# Designing a minibinder against a Roseobacter protein

The target is a 3-hydroxyacyl-CoA dehydrogenase C-terminal domain-containing protein from Roseobacter, possibly represented here by just one domain.

Target sequence: MTDQAAARALKSALRAASERLLMDATNPWELDEAMTRFGFSTGVCEAHDADGLDMTPEDRAMNAAGHDLPIVPRMVAEGRLGRKVGVGWYRYPGGGGLVIDPLVEDLLREEARFAGVARRTLSDEDLIERLVLSVINAAADLLPRLGRDGQLRLDRASIDGIGFPAVTGGIVTHARTRGQDNLLAAMARLSRSDGAHLHPSPHIGQMFEPP

Starting binder: MRRRERIILQRRIERQRKRLDILDEERDAVRRAGSGGPDGAARRRRYAQLTERIDVAREFLAALEREAA

This is the structural model for those sequences.
């Protein structure tokens, strides 16, 4: 597996996790703010608008991995293709940066209602924990395909590919700093509250093997 | 058409109309600023871009309204 393919897989996992949180609890501006306060270089919704919602390799790879999430398809069906068309998760009226779009929150609440999801309130820490655990799981699933330097390659891919906080050393180093027992306990708890997508990867232990 | 599908479609139409209102206001603001002076070329390009966005959004809305008819 190439470094580029690993970065794409991590990006797809981050986007899938963010879409679940957008359905369930948050909005683009609160999620992106929580991410930048944690130290991500860019919020996931802003980055998605820059790439375009309709045709990224990451979106195609995630769909092939069996994540059939309704929000992005609905946004695309409503013509929200990202910055290139002036509207995605945010508006881009020109002459400045992004602008919050309340119509996106209306769409999110509508999709949650049709899915039977009771939306909840999550803190910034709750949002980041769910995002980071989801990416850790995806990184663990990639380790068997990356060979000898897999942990270091994933750390680099997380920083360069999804803007993971460089001060941590990357997604694998972050997981190792938490410790395996702490990580598995968090995943077990959150899989009960949030669902099977947070169930620990069978490859989590490989993250804790010597580099 | 089933009642739930009709409700979804009507909400899509309402959202798209609001989006068109926003785009119309943005283009009107560019028109009021004028097309002359050192920034005029940029404002003409922005006006053309907003016109294209409005045209695409109108076609999308028209398709939704046909589905609802």
């Amino acid at each position: 597996m190439t470094d580029q393919a690993a970065a794409r897989a991590l990006k797809s996992a981050l986007r899938a996790a963010s879409e679940r949180l957008l359905m369930d609890a948050t909005n683009p501006w609160e999620l992106d703010e929580a991410m930048t306060r944690f130290g991500f270089s860019t919020g996931v919704c802003e980055a998605h608008d820059a790439d375009g919602l309709d045709m990224t390799p990451e979106d195609r790879a995630m769909n092939a991995a069996g994540h059939d999430l309704p929000i992005v398809p609905r946004m695309v069906a409503e013509g929200r293709l990202g910055r290139k068309v002036g509207v995605g998760w945010y508006r881009y009226p020109g002459g400045g940066g992004l602008v919050i779009d309340p119509l996106v929150e209306d769409l999110l609440r509508e999709e949650a209602r049709f899915a039977g999801v009771a939306r909840r309130t999550l803190s910034d820490e709750d949002l980041i924990e769910r995002l980071v655990l989801s990416v850790i799981n995806a990184a663990a699933d990639l380790l068997p395909r990356l060979g000898r330097d897999g942990q270091l390659r994933l750390d680099r891919a997380s920083i360069d590919g999804i803007g993971f906080p460089a001060v941590t050393g990357g997604i694998v180093t972050h997981a190792r700093t938490r410790g395996q027992d702490n990580l598995l306990a968090a995943m077990a708890r959150l899989s009960r509250s949030d669902g099977a997508h947070l169930h620990p990867s069978p490859h989590i232990g490989q993250m804790f093997e010597p580099p | 058409m089933r009642r739930r599908e009709r409700i979804i479609l009507q909400r899509r139409i309402e959202r798209q109309r609001k989006r068109l209102d926003i785009l119309d206001e943005e283009r009107d603001a560019v028109r009021r600023a004028g097309s002359g002076g050192p920034d005029g070329a940029a404002r003409r390009r922005r006006y053309a871009q907003l016109t294209e966005r409005i045209d695409v959004a109108r076609e999308f809305l028209a398709a939704l309204e046909r589905e609802a008819a």

Every structure and outcome here is computed, with effects taken from a predicted interface score and never confirmed by experiment.

## 1. Arg15Met

In the binder's first helix, Arg15 forms salt bridges with the target's Glu78, Asp106 and Glu110, rests against Leu107, and lies near the like-charged Arg74. What happens when methionine takes its place?

Result: Predicted affinity is lower than for the starting design, which remains the running best. The model cannot place the new binder with confidence. Methionine is long and flexible but uncharged, so losing the salt bridges probably costs more than relieving any repulsion from Arg74 returns.

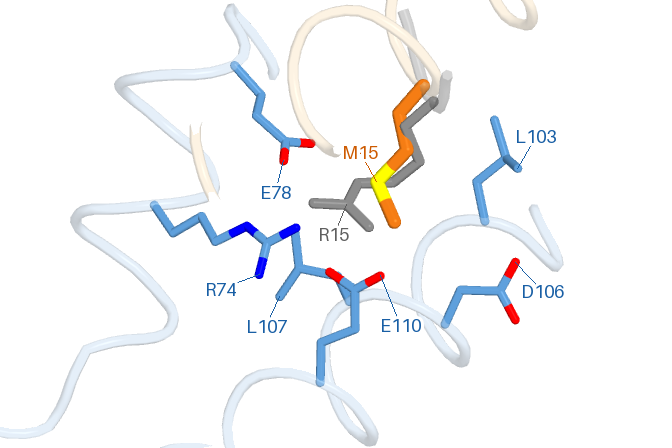
Arg15Met near the target's Arg74, Glu78, Asp106 and Glu110, with the old side chain gray, the new one orange and target residues blue. Each close-up shows one of several predicted models, with close polar atoms joined by dashes; a bond that most other predictions lack is treated as absent in the text.

## 2. Gln16Tyr

Next along the binder's helix, Gln16 only grazes the target's Glu78. How does a tyrosine fare here?

Result: The design is inferior to the running best by the score, and its binding arrangement is uncertain. So faint an original contact does little to explain this, though glutamine may suit the spot by being flexible, neutral and modest in size.

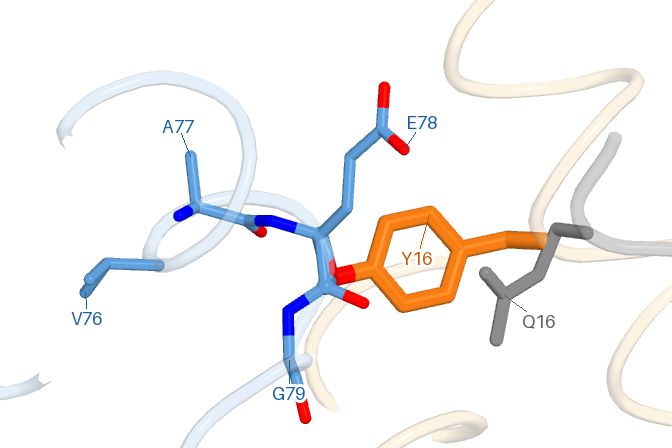
Gln16Tyr beside the target's Val76, Ala77, Glu78 and Gly79.

## 3. Ile22Ala

The binder's Ile22, farther down the first helix, lies against the target's Arg91. What does trimming it to alanine do?

Result: This is a predicted loss, with no reliable docking position. The carbon-rich stretch of an arginine side chain can serve as a packing surface, and isoleucine likely fits against it in a way that a lone methyl group cannot.

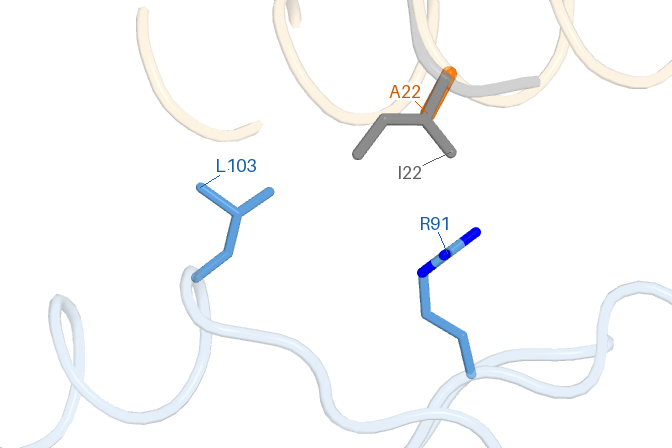
Ile22Ala with the target's Arg91 and Leu103, the variant overlaid on the earlier design's pose.

## 4. Arg15Leu

Besides pairing with the target's acidic side chains, the binder's Arg15 touches the target's nonpolar Leu107. How does leucine, a good helix former, compare?

Result: Predicted affinity decreases, and the model settles on no trustworthy complex. Leucine could in principle meet Leu107, but like methionine it offers nothing to the surrounding carboxylates. Both results point to the positive charge as the important feature.

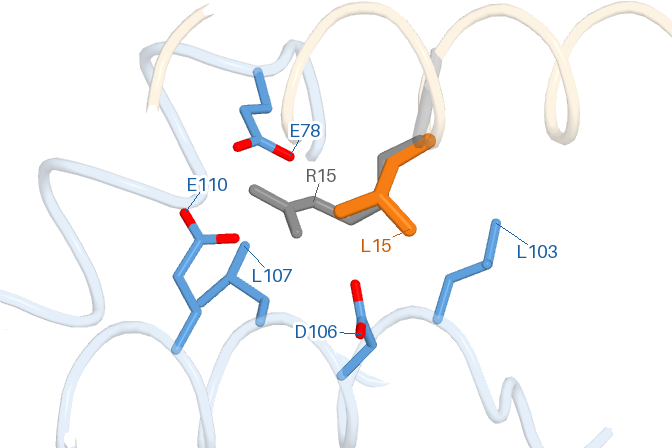
Arg15Leu among the target's Glu78, Asp106, Leu107 and Glu110, with the variant superimposed on the earlier pose.

## 5. Arg19Tyr

One helical turn beyond position 15, the binder's Arg19 donates a hydrogen bond to the backbone of the target's Glu78. What follows from substituting tyrosine, whose hydroxyl is also a donor?

Result: By the score, the design is inferior to the running best. Its placement on the target is too uncertain to read contacts from. A rigid ring has few ways to aim its hydroxyl and may be too bulky for this space.

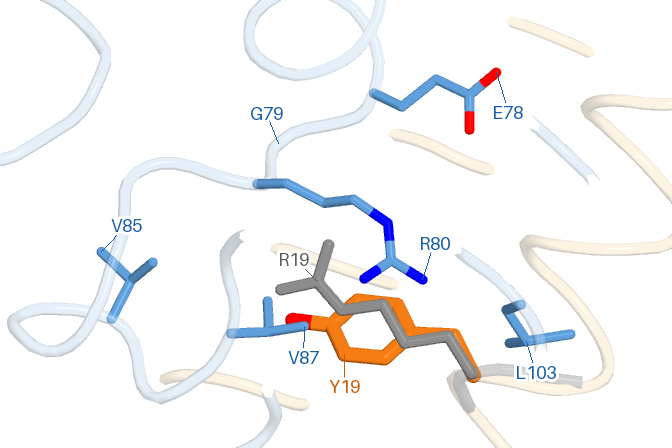
Arg19Tyr near the target's Glu78, Gly79, Arg80 and Leu103, with the variant set onto the earlier pose.

## 6. Arg19Lys

Lysine keeps the charge of the binder's Arg19 and much of its reach. What is the effect of offering it to the backbone of the target's Glu78 instead?

Result: Predicted affinity is lower, and no dependable pose emerges. Positive charge alone does not appear to satisfy this position. Lysine may miss arginine's hydrogen-bond geometry while still bringing a like charge toward the target's Arg80 and Arg91.

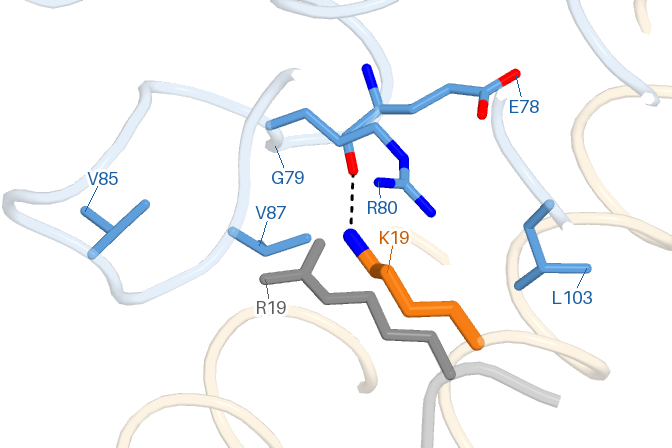
Arg19Lys with the target's Glu78, Gly79, Arg80 and Val85.

## 7. Arg19Asn

Asparagine is short, polar and neutral. What happens when it replaces the binder's Arg19, the residue that reaches the backbone of the target's Glu78?

Result: Predicted affinity increases greatly, and this design becomes the running best, so Asn19 is carried forward. It exchanges the bond to Glu78 for a hydrogen bond with the target's Arg91. Elsewhere, the binder's Ile22 gains contact with the target's Leu103, while the binder's Arg4 loses its hydrogen bond to the backbone of the target's Phe114.

A small amide can accept a hydrogen bond from arginine, which neither arginine nor lysine side chains can do. It also takes less room than tyrosine and may let the helix seat more closely.

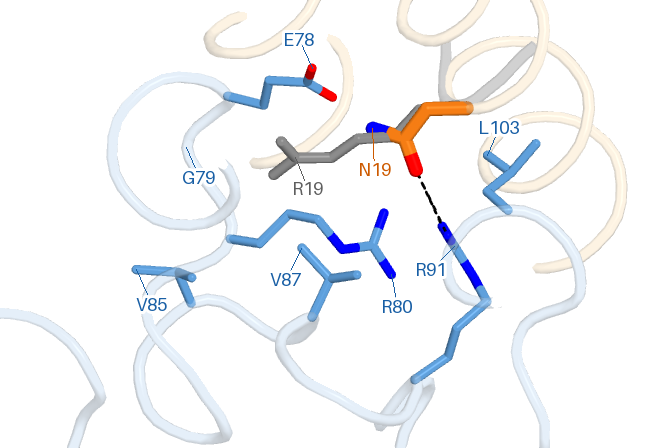
Arg19Asn with the target's Glu78, Arg80, Arg91 and Leu103.

## 8. Ile22Trp

The binder's Ile22 now touches both Arg91 and Leu103 of the target. How does the broad ring of tryptophan do in that space?

Result: The predicted loss against the new running best is large, and the model has little confidence in where the binder sits. Tryptophan can stack on arginine, but it probably lacks room here. Taken with alanine, this suggests a site suited to a medium-sized nonpolar side chain.

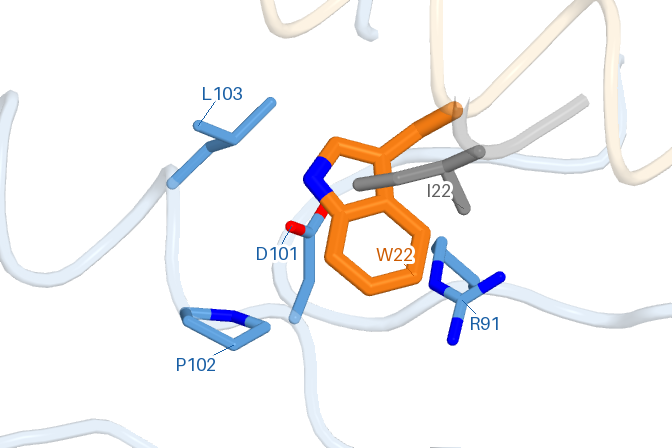
Ile22Trp beside the target's Arg91, Asp101, Pro102 and Leu103.

## 9. Ile7Glu

Near the start of the binder's first helix, Ile7 brushes the target's Phe114. What comes of putting glutamate there?

Result: Predicted affinity is far lower. The binder adopts a different pose, in which Glu7 has no consistent contact with the target. A carboxylate is a poor partner for a phenyl ring and may be unwelcome near the target's Glu110, although the light original contact hardly accounts for so large an effect.

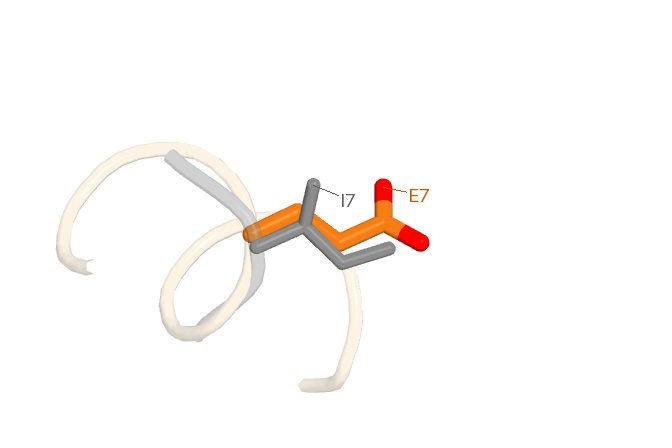
Ile7Glu, with the old binder overlaid on the new pose and no target residue near enough to draw.

## 10. Arg53Ala

From the binder's second helix, Arg53 makes a hydrogen bond to the backbone of Tyr92, in a loop of the target. How does the design respond to alanine here?

Result: It is far inferior by the score. The pose shifts, and Ala53 lies against the target's Val85. The binder's Arg12 leaves the target's Glu78 for a salt bridge with Glu111 and contact with Phe114, and the binder's Gln16 bonds to the backbone of the target's Glu78. Packing is lost between binder Arg4 and target Phe114, and between binder Arg11 and target Glu110.

The new contacts evidently do not compensate. Arginine's long, hydrogen-bonding side chain may help hold the whole binder in register.

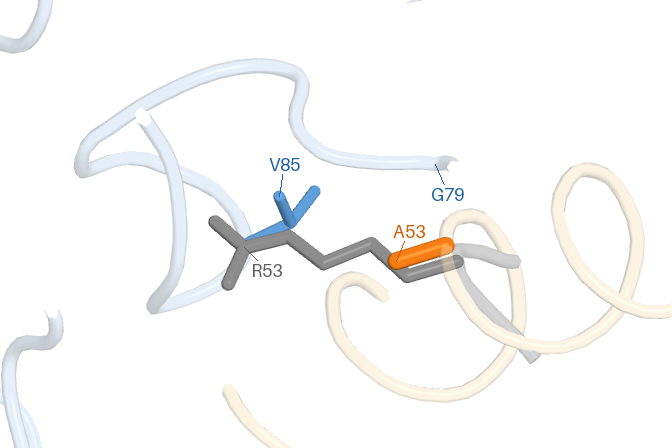
Arg53Ala with the target's Gly79 and Val85, the old binder superimposed on the new pose.

## 11. Leu50Met

The binder's Leu50, also in the second helix, makes only glancing contact with the target's Pro93. What does the more flexible methionine change?

Result: Predicted affinity decreases. Met50 touches Pro93 just as lightly, so the contacts offer no explanation. Methionine may simply add flexibility without adding any packing.

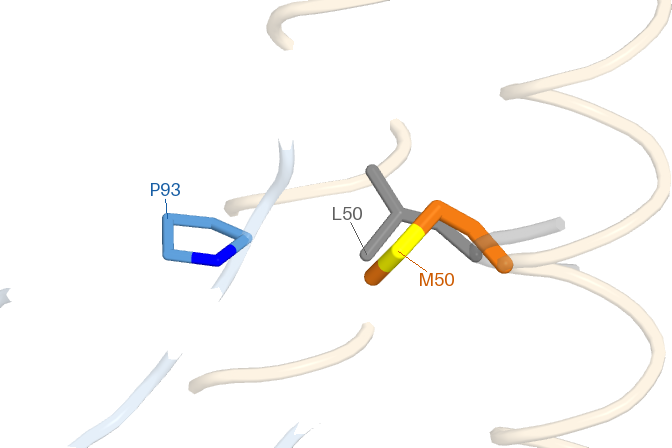
Leu50Met next to the target's Pro93.

## 12. Arg12Glu

The binder's Arg12, in the first helix, leans on the target's Glu78 and in the starting design also lies close to the target's Arg74. What does reversing its charge do?

Result: The substitution brings a large predicted loss and leaves the binding mode unresolved. Glutamate might pair with Arg74, but it also puts a negative charge beside Glu78. Giving up a long, positive side chain next to that acid is the likely cost.

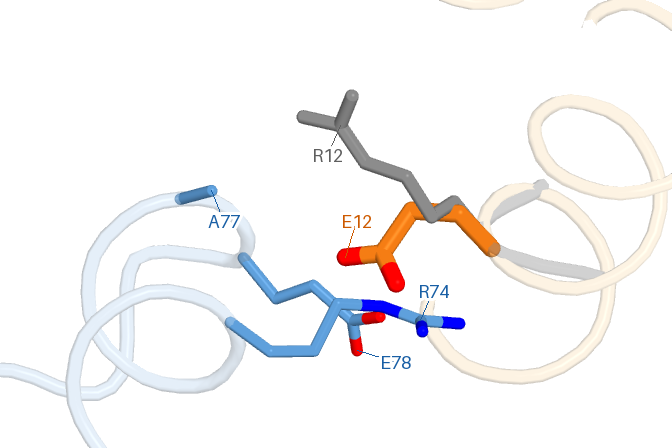
Arg12Glu near the target's Arg74, Ala77 and Glu78, with the variant overlaid on the earlier pose.

## 13. Arg53Lys

The binder's Arg53 bonds to the backbone of the target's Tyr92, a role lysine is also equipped for. How do the two compare?

Result: With lysine, predicted affinity is much lower. Yet Lys53 keeps the hydrogen bond, and the binder's Arg12 even gains contact with the target's Ala77, so the contacts do not explain the drop. Since alanine also loses heavily, arginine's extra reach or flat guanidinium group may be what matters.

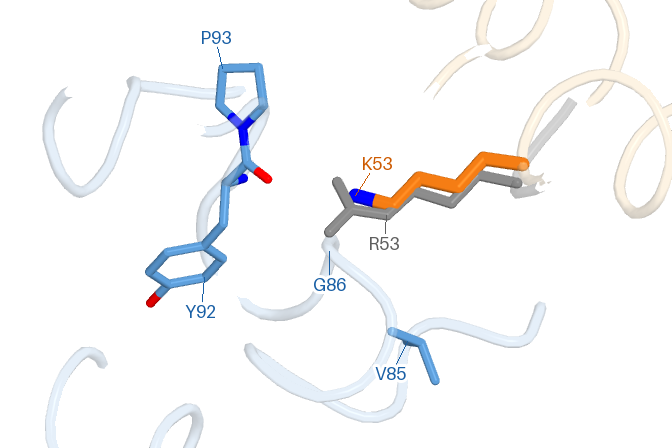
Arg53Lys with the target's Val85, Gly86, Tyr92 and Pro93.

## 14. Arg15Asp

In the running best, the binder's Arg15 pairs with the target's Glu78, Asp106 and Glu110, touches Leu103 and Leu107, and remains near Arg74. How does aspartate fare among these neighbors?

Result: The design is far inferior by the score, and the model finds no convincing way to dock it. Aspartate removes the positive charge, as methionine and leucine do, and adds a negative one facing an acidic cluster. Any attraction to Arg74 is probably overwhelmed.

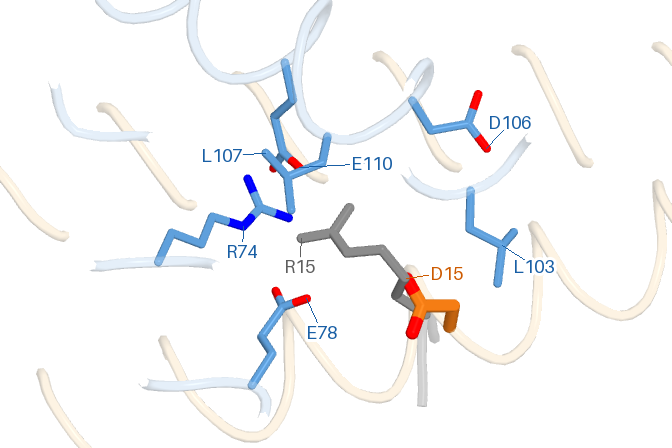
Arg15Asp among the target's Arg74, Glu78, Asp106 and Glu110.

## 15. Asn19Trp

The binder's Asn19 is hydrogen-bonded to the target's Arg91. What if tryptophan presents an aromatic face to that arginine instead?

Result: Predicted affinity decreases sharply, with no well-supported pose. Tryptophan lacks the amide oxygen that can accept a bond from Arg91, and it is much larger. Together with tyrosine and lysine, it suggests that this position prefers something compact, polar and uncharged.

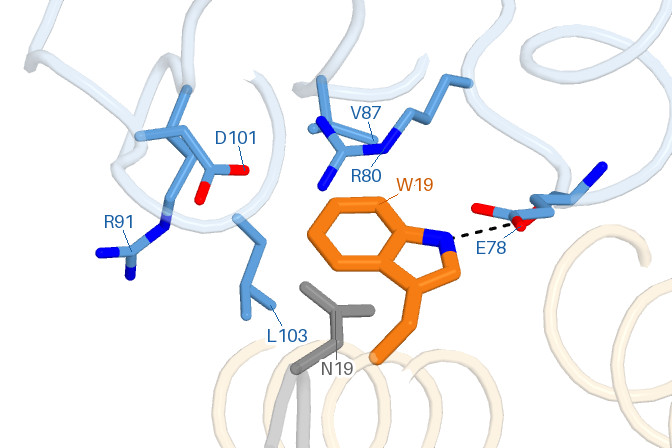
Asn19Trp with the target's Glu78, Arg80, Arg91 and Leu103.

## 16. Arg12Phe

The binder's Arg12 lies along the target's Glu78 without forming a salt bridge. What happens when phenylalanine supplies the contact surface?

Result: This is a large predicted loss, and the binder's position becomes uncertain. Nonpolar bulk does not seem to replace arginine. Because glutamate also loses here, the position likely benefits from a flexible, positive side chain near the target's acids.

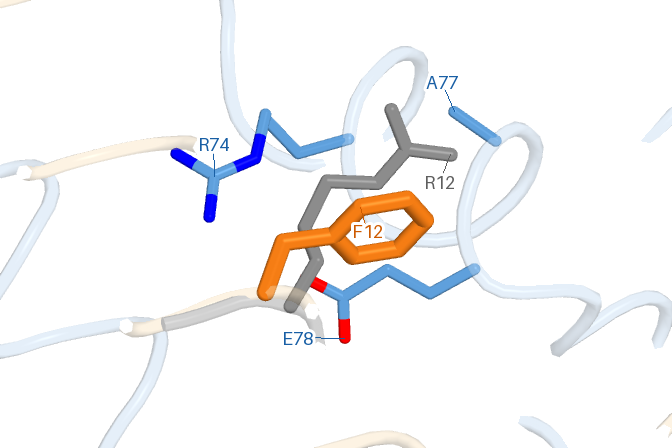
Arg12Phe beside the target's Arg74, Ala77 and Glu78.

## 17. Gln16Asp

The binder's Gln16 still just skims the target's Glu78. How does the shorter, acidic aspartate perform?

Result: Predicted affinity is far lower, and the modelled complex is unreliable. Aspartate may repel Glu78, and it is a poorer helix former than glutamine. Neither effect would explain tyrosine's loss as well, so glutamine's combination of neutrality, flexibility and moderate size is the more general inference.

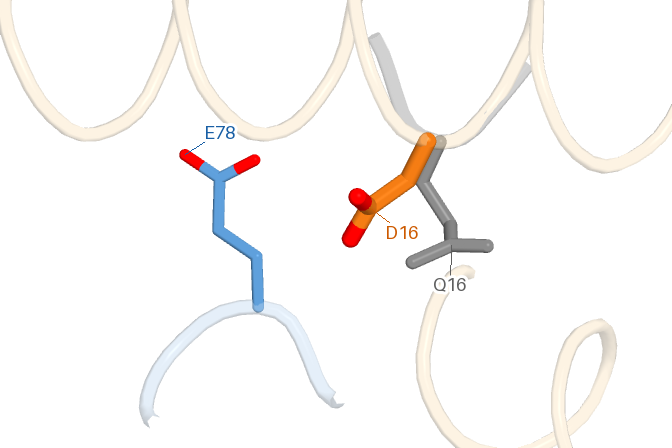
Gln16Asp near the target's Glu78, with the variant set onto the earlier pose.

## 18. Arg46Gln

In the binder's second helix, Arg46 rests against the target's Pro93 and Gly94. It also bonds to their backbone in the starting design, though not in the running best. What does glutamine do here?

Result: Predicted affinity is higher, making this design the running best. Gln46 keeps the packing and forms hydrogen bonds to the backbone of Pro93 and Gly94. The shorter amide probably matches the distance to this loop better than arginine does.

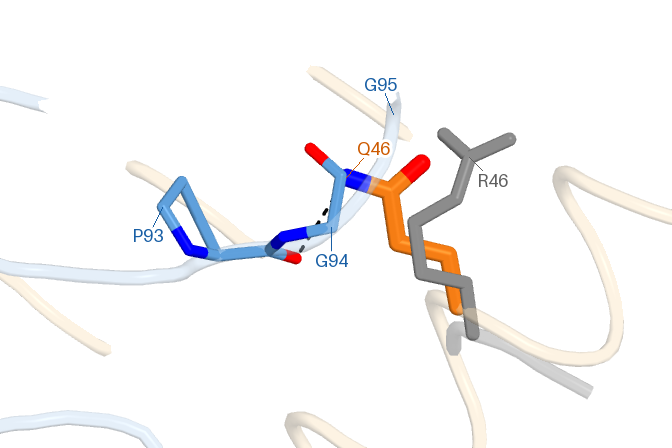
Arg46Gln with the target's Pro93, Gly94 and Gly95.

## The overall best design

The best design carries Arg19Asn and Arg46Gln. It is far superior to the start by the score, and its interface is predicted with confidence.

Final binder: MRRRERIILQRRIERQRKNLDILDEERDAVRRAGSGGPDGAARRRQYAQLTERIDVAREFLAALEREAA

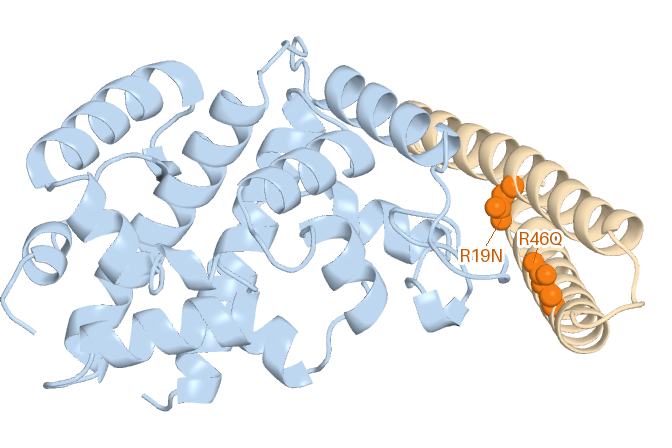
The whole final complex, with the target pale blue, the binder pale orange and the side chains that differ from the start as orange spheres.

## What this target wants from a binder

On the binder's first helix, the predictions favor arginine at position 15, facing the target's Glu78, Asp106 and Glu110, with arginine at 12 and glutamine at 16 alongside. The target's Arg91 is best met by a small neutral amide at binder position 19 and a medium-sized nonpolar residue at 22, which also reaches the target's Leu103. Isoleucine is preferred at 7, by the target's Phe114. The binder's Ile8 and Glu26 also contact the target's Phe114 and Arg91, respectively, but remain untested.

On the second helix, the predictions favor side chains that fit the target's loop from Tyr92 to Gly94: glutamine at 46 and arginine at 53 for backbone hydrogen bonds, and leucine at 50 against the proline.

They disfavor acids at binder positions 7, 12, 15 and 16, aromatic rings at 12, 16, 19 and 22, nonpolar replacements at 15, and alanine at 22 or 53. Even conservative substitutions, such as lysine at 19 or 53 and methionine at 50, bring predicted losses.